Engineer: The binder covers a mostly helical surface of calglandulin, where hydrophobic side chains lie among charged ones, many of them acidic.

The target sequence is: MAHRFTPEQLVEYKEAFSLFDKDGDGAVTTAELGIVLRSLGHNPTEVQLQAIVQDVDANHSGKVDFNEFLVLVAKNTKSYEEEEEEIREAFRVFDKNGNGYITVGELRHVMTNLGEKLTDEEVDQMIKDADLDGDGKVNYEEFVQVMTEK

The starting design, a 71-residue minibinder with two helices, is: SREKAFKRIRRRLFRQYLIKIAEYEMVEDLYKKNGSGNEALLYLLERSREEVEEVAEELKELIRLYAYYNQ

Backbone model:
Amino acid sequence: MAHRFTPEQLVEYKEAFSLFDKDGDGAVTTAELGIVLRSLGHNPTEVQLQAIVQDVDANHSGKVDFNEFLVLVAKNTKSYEEEEEEIREAFRVFDKNGNGYITVGELRHVMTNLGEKLTDEEVDQMIKDADLDGDGKVNYEEFVQVMTEK
Amino acid sequence: SREKAFKRIRRRLFRQYLIKIAEYEMVEDLYKKNGSGNEALLYLLERSREEVEEVAEELKELIRLYAYYNQ
């Protein structure tokens, strides 16, 4: 494995890991690996996550320390191009008319259409955090650029 | 800063949420095209819905974690 983390990546990974390490013992539970990985931009399937847990928790401690976490991330890092393509595919699904943009109203609808819903306030905050709350339209390149920013 | 870290993490989970919704809608379209008798597609549809719900719950958990750190 020749993958290397930049100093900026290590700071970011430590910040995220530390937020979920509420006890301050230097480790997170294997149950928390899903949210931690998704917080860093990974999208494991359930099968992948189970395999990851088996690989790093050989002692069956139920805990993963930061060094073990870094090994796991290095094995499962997506390229920027792969991440960008996932976002582009999502936009194409939402842009039903194929006209190259979606409205903020359409985005809100997509986010609230399924079962257990986020509140309107939670949706508004996420759209605002993503800088998508401008004049009501989001084109392809704006969506991809905003959603793939660090 | 903690504020920047939370904003970045919320954006990334939001990204994952939208990706999961898109995946669900693709399976839903296939299910509708093949009718209600396709048990394999029904299983995939239910699994993809569960994945959307999982990320939504993670977003809610992140909101609660942010509140915990700002007490």

How are edits to the binder judged?

Analyst: Every structure and every effect on binding here is computed rather than measured. Each step is compared with the template, the best design so far.

Engineer: If the binder carried F14->I/L18->V, would binding get stronger?

Analyst: No, it is predicted to weaken. On the first helix, F14 reaches target M111, M126, I127, A130, L132 and M147, whereas I14 keeps only M126. V18 trades target L107 and F143 for M147. Smaller, branched side chains probably underfill this hydrophobic pocket.

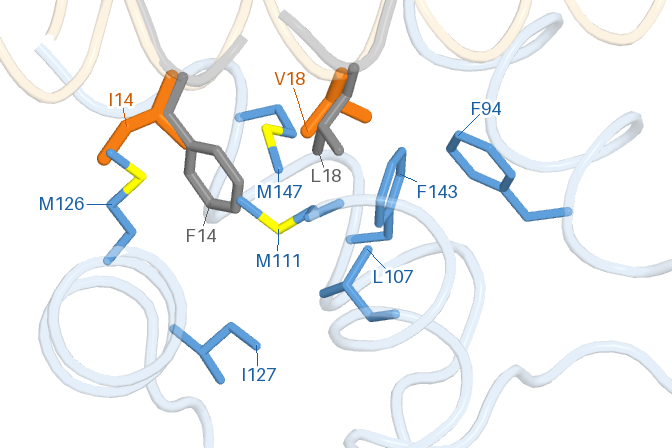
F14->I/L18->V, with old side chains gray, new ones orange, and target residues including F94, M111 and M126 blue. These views use one predicted model apiece and draw its polar contacts as dashes; the text counts only contacts that most of the models share.

Engineer: Is Q16->T/K60->W likely to make the binder stickier?

Analyst: No, predicted binding is about unchanged, so the template stays. Position 16 shifts from target N43 to R38. On the second helix, K60 rests against target L118, while W60 only grazes K117 and L118, so its bulk apparently adds little.

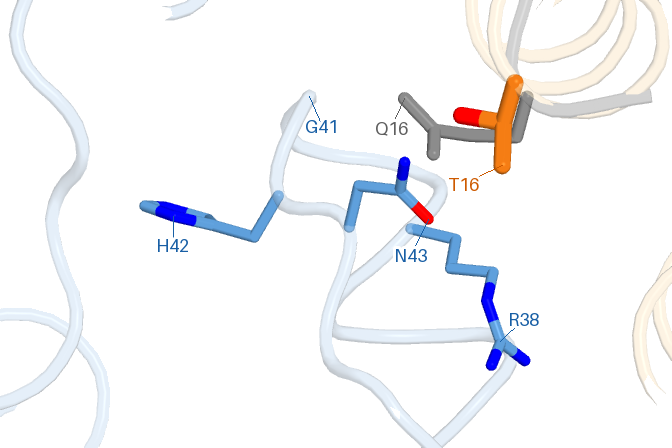
Q16->T beside target R38 and N43.

Engineer: Suppose R11->I/R15->H/E61->V/L62->W were present. Would this be a poorer binder?

Analyst: Yes, a poorer one in the predictions. I11 finds target V146 and M147 but forfeits arginine's salt bridge to D131 and hydrogen bond to the D129 backbone. H15 loses the bond to target M147's backbone, and V61 leaves I35. These losses may outweigh W62's new contacts with target L19, F20 and S39.

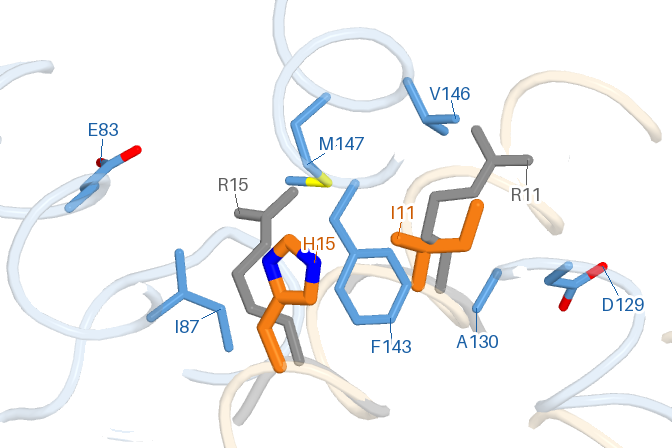
R11->I/R15->H near target I87, D129 and M147.

Engineer: Would I19->V/A22->W/Y24->W/E58->M strengthen binding?

Analyst: No, it is predicted to weaken greatly. The binder cannot be placed reliably, so its new contacts are unknown. In the template, A22 nestles against target A90, V93 and F94, where tryptophan may not fit, but any of the edits could contribute.

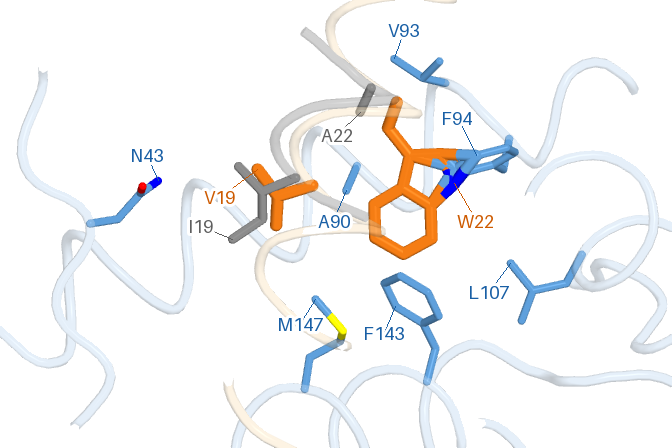
I19->V/A22->W with target A90, V93 and F94.

Engineer: Is Q16->N likely to make it stickier?

Analyst: No, modelled binding stays about level, and the edit is dropped. The shorter amide exchanges contact with target N43 for a hydrogen bond to the R38 backbone, seemingly an even trade.

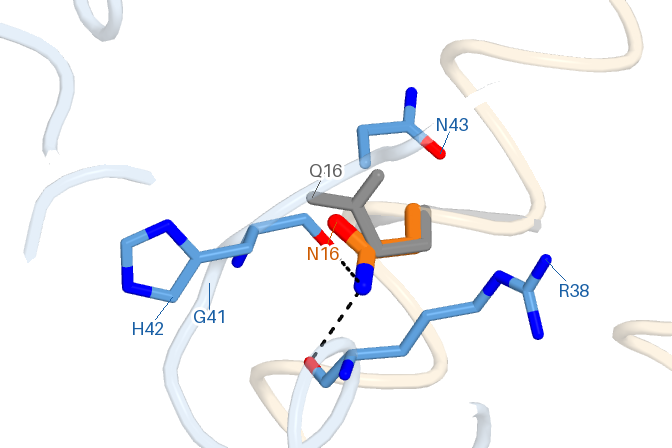
Q16->N beside target R38, G41 and N43.

Engineer: Suppose it had E58->K/E61->G. Would binding suffer?

Analyst: Yes, it is expected to. E58 forms a salt bridge with target R38, whereas K58 puts a positive charge beside that arginine. G61 loses target I35, and binder Q16 and K20 lose N43. Repulsion is a plausible cause, though glycine can also destabilize a helix.

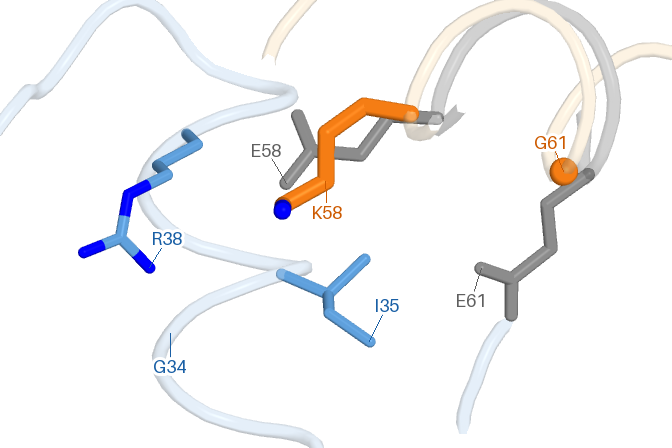
E58->K/E61->G near target I35 and R38.

Engineer: If it carried R12->M, would binding get stronger?

Analyst: No, predicted binding stays about the same, so R12 remains. Methionine keeps target S39 and loses the salt bridge to E12, but also removes a positive charge near target K150. Those effects may cancel.

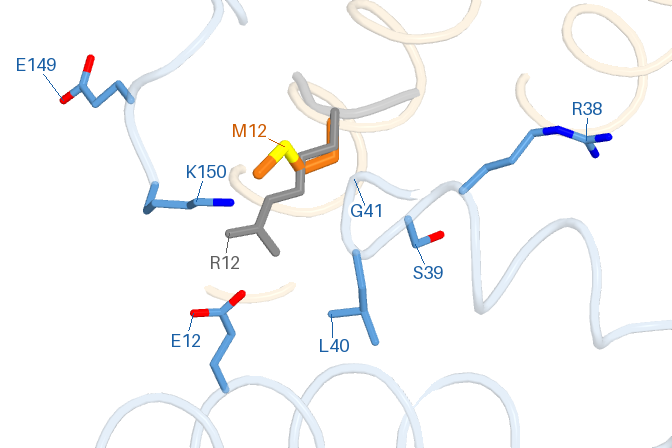
R12->M among target E12, S39 and K150.

Engineer: Is F6->W/I19->H likely to make it stickier?

Analyst: No, less sticky by prediction. W6 still meets target L19, but binder L65 and Y69 lose that residue, perhaps crowded out by the larger ring. H19 gains a hydrogen bond to target N43 while giving up isoleucine's hydrophobic contact with I87.

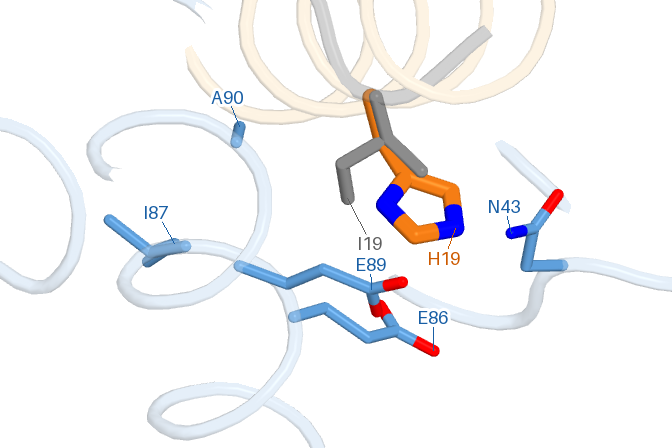
I19->H near target N43, E86 and I87.

Engineer: Suppose I63->F were present. Would it be a poorer binder?

Analyst: No, it is predicted to be better, and becomes the template. On the second helix, I63 touches only target E122, while F63 extends to Q125 and M126. The ring probably covers more of that target helix. Binder R10 also gains Q125, and R11 bonds to target V146's backbone.

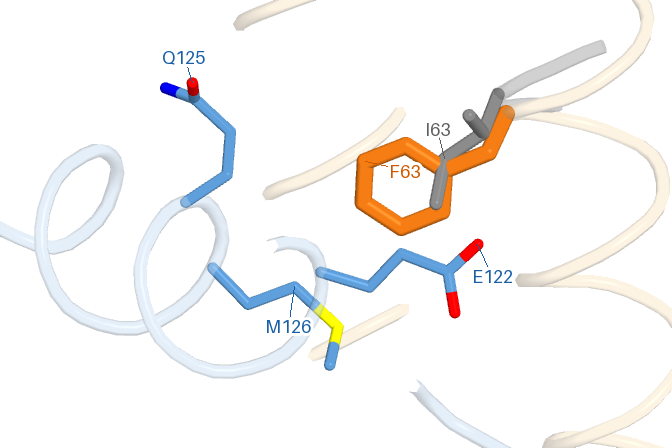
I63->F beside target E122, Q125 and M126.

Engineer: Would adding I9->M/R12->N/E25->D/M26->R strengthen binding?

Analyst: Yes, computed binding strengthens, and all four join the template. N12 gives up the salt bridge to target E12, but bonds to the S39 backbone and removes the like charge near K150. M9, D25 and R26 keep their predecessors' partners. Binder R11 gains a bond to target E149's backbone, yet other salt bridges disappear, so the contacts explain this only partly, and no single edit earns the credit.

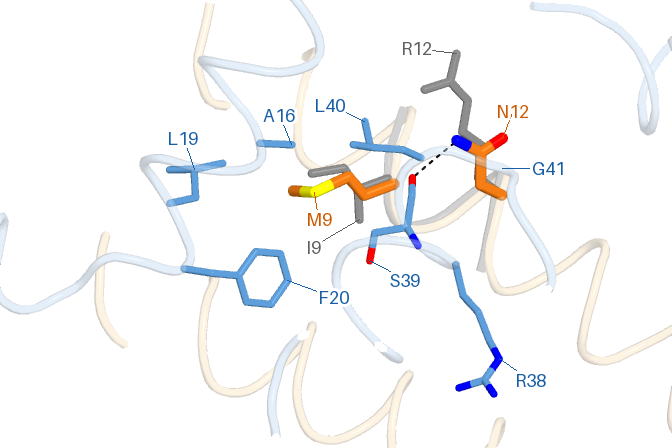
I9->M/R12->N near target A16, S39 and G41.

Engineer: Is M9->A/F14->L/Y17->F/R49->Y likely to make it stickier?

Analyst: No, it is modelled as less sticky. Without tyrosine's hydroxyl, F17 loses hydrogen bonds to target E116 and the M111 backbone. Y49 loses the bond to target L114's backbone, while A9 and L14 let go of target A16 and A130, respectively. Both polar anchoring and packing seem to suffer.

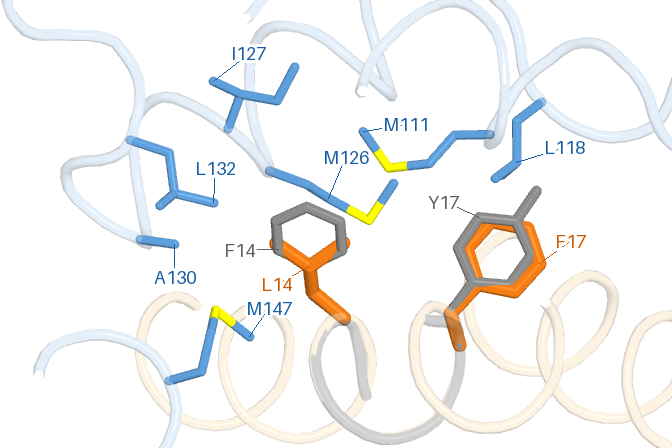
F14->L/Y17->F among target M111, L118 and A130.

Engineer: Suppose it had N12->S/A22->V/D25->S/L65->I. Would it bind more poorly?

Analyst: Yes, far more poorly in the predictions. S25 loses the salt bridge to target K96, and I65 loses target L19 and K22. S12 adds backbone bonds and V22 adds target E89, but binder R11, R15 and Y17 lose hydrogen bonds. Extra bulk at position 22 might shift the helix, though this step cannot isolate that.

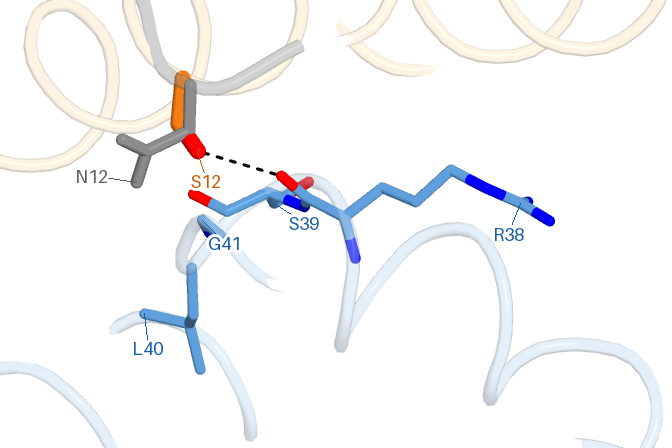
N12->S beside target R38, S39 and G41.

Engineer: With N12->E/F14->V/A22->I/Y68->D, would binding get stronger?

Analyst: No, it is predicted to become much weaker, with no trustworthy arrangement to read contacts from. Shrinking F14 could leave a gap by target M111 and M126, and enlarging A22 could crowd target V93 and F94, but both are conjecture.

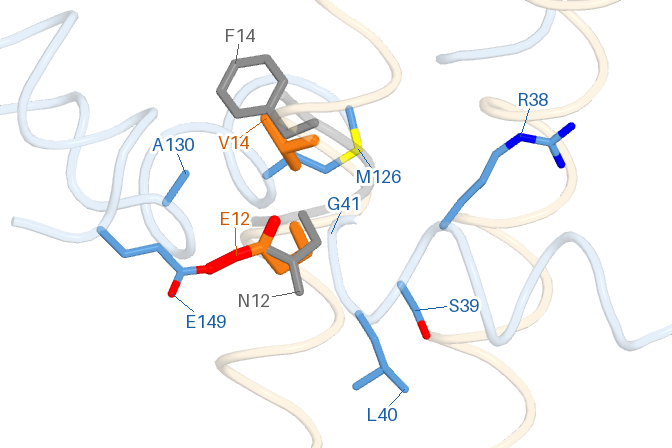
N12->E/F14->V with target S39, M126 and A130.

Engineer: Is K20->R/E58->D likely to make it stickier?

Analyst: Yes, stickier by prediction, and both enter the template. K20 by now only brushes target N43, whereas R20 hydrogen-bonds to it, despite lying near the positive R38. D58 keeps the salt bridge to that target arginine, perhaps offsetting the repulsion. Binder R15 regains a bridge to target E83, while D25 loses its bridge to K96.

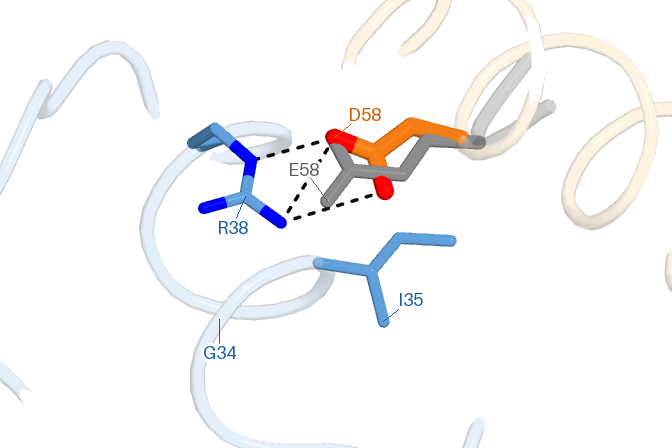
E58->D beside target I35 and R38.

Engineer: Suppose R10->L/R11->E/E54->W/K60->A were present. Would it be a poorer binder?

Analyst: Yes, it is expected to be much poorer. L10 and W54 lose salt bridges to target D129 and R38, respectively. E11 loses arginine's bonds to the backbones of target D129, V146 and E149, and A60 scarcely reaches K117 and L118. Removing hydrogen-bond donors and complementary charges together is probably costly.

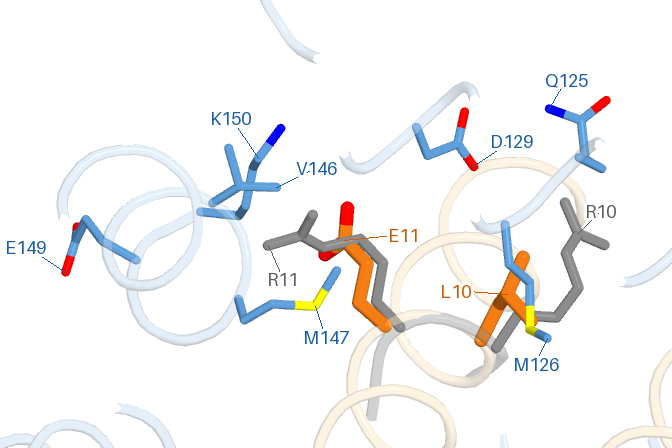
R10->L/R11->E near target D129, V146 and E149.

Engineer: If it carried R49->Q, would binding get stronger?

Analyst: No, computed binding stays about the same, and R49 is kept. Glutamine loses the bond to target L114's backbone and only skims that residue, suggesting the bond contributes little.

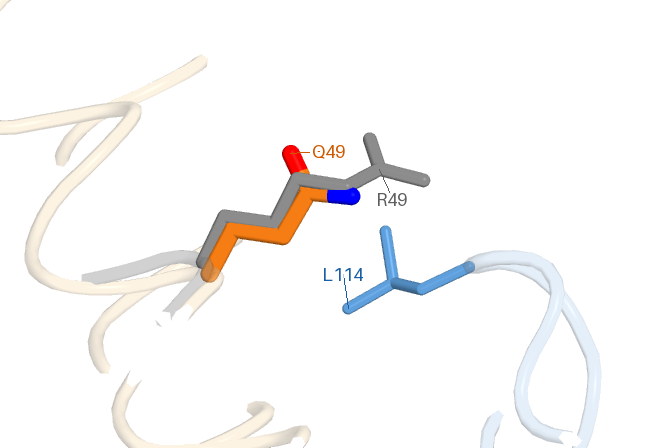
R49->Q beside target L114.

Engineer: Which design comes out best overall?

Analyst: The one carrying I9->M/R12->N/K20->R/E25->D/M26->R/E58->D/I63->F. It is predicted to bind far better than the start, with a confidently modelled interface.

Its sequence is: SREKAFKRMRRNLFRQYLIRIAEYDRVEDLYKKNGSGNEALLYLLERSREEVEEVAEDLKELFRLYAYYNQ

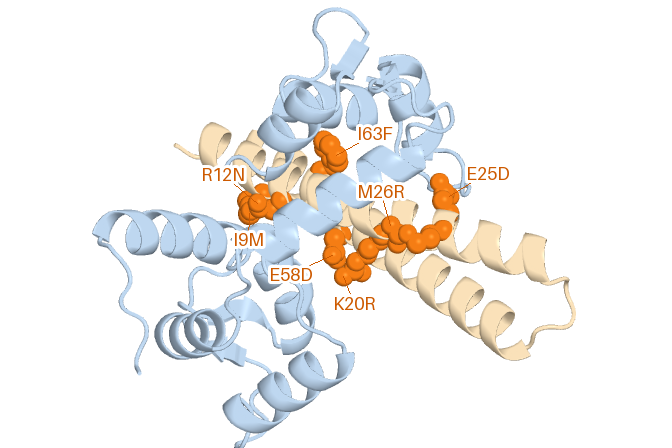
The final complex, with the target pale blue, the binder pale orange, and side chains that differ from the start as orange spheres.

Engineer: What does this target want from a binder?

Analyst: The predictions favor hydrophobic bulk at binder F14 and L18, filling the pocket around target F94, M111 and M147, with a small A22 nearby. The clearest single gain is an aromatic ring at 63, lying across target E122, Q125 and M126.

Around that core, they favor arginines at 10, 11 and 15 for target acids and backbone oxygens, and hydrogen-bond donors at N12, Y17 and R20. Acids at 54 and 58 suit target R38. Binder positions 16 and 49 look more tolerant.

They argue against shrinking the core side chains, enlarging 22, stripping the arginines near target D129, or putting a positive charge at 58. Most of these preferences are inferred from combined edits, so each position's share remains uncertain.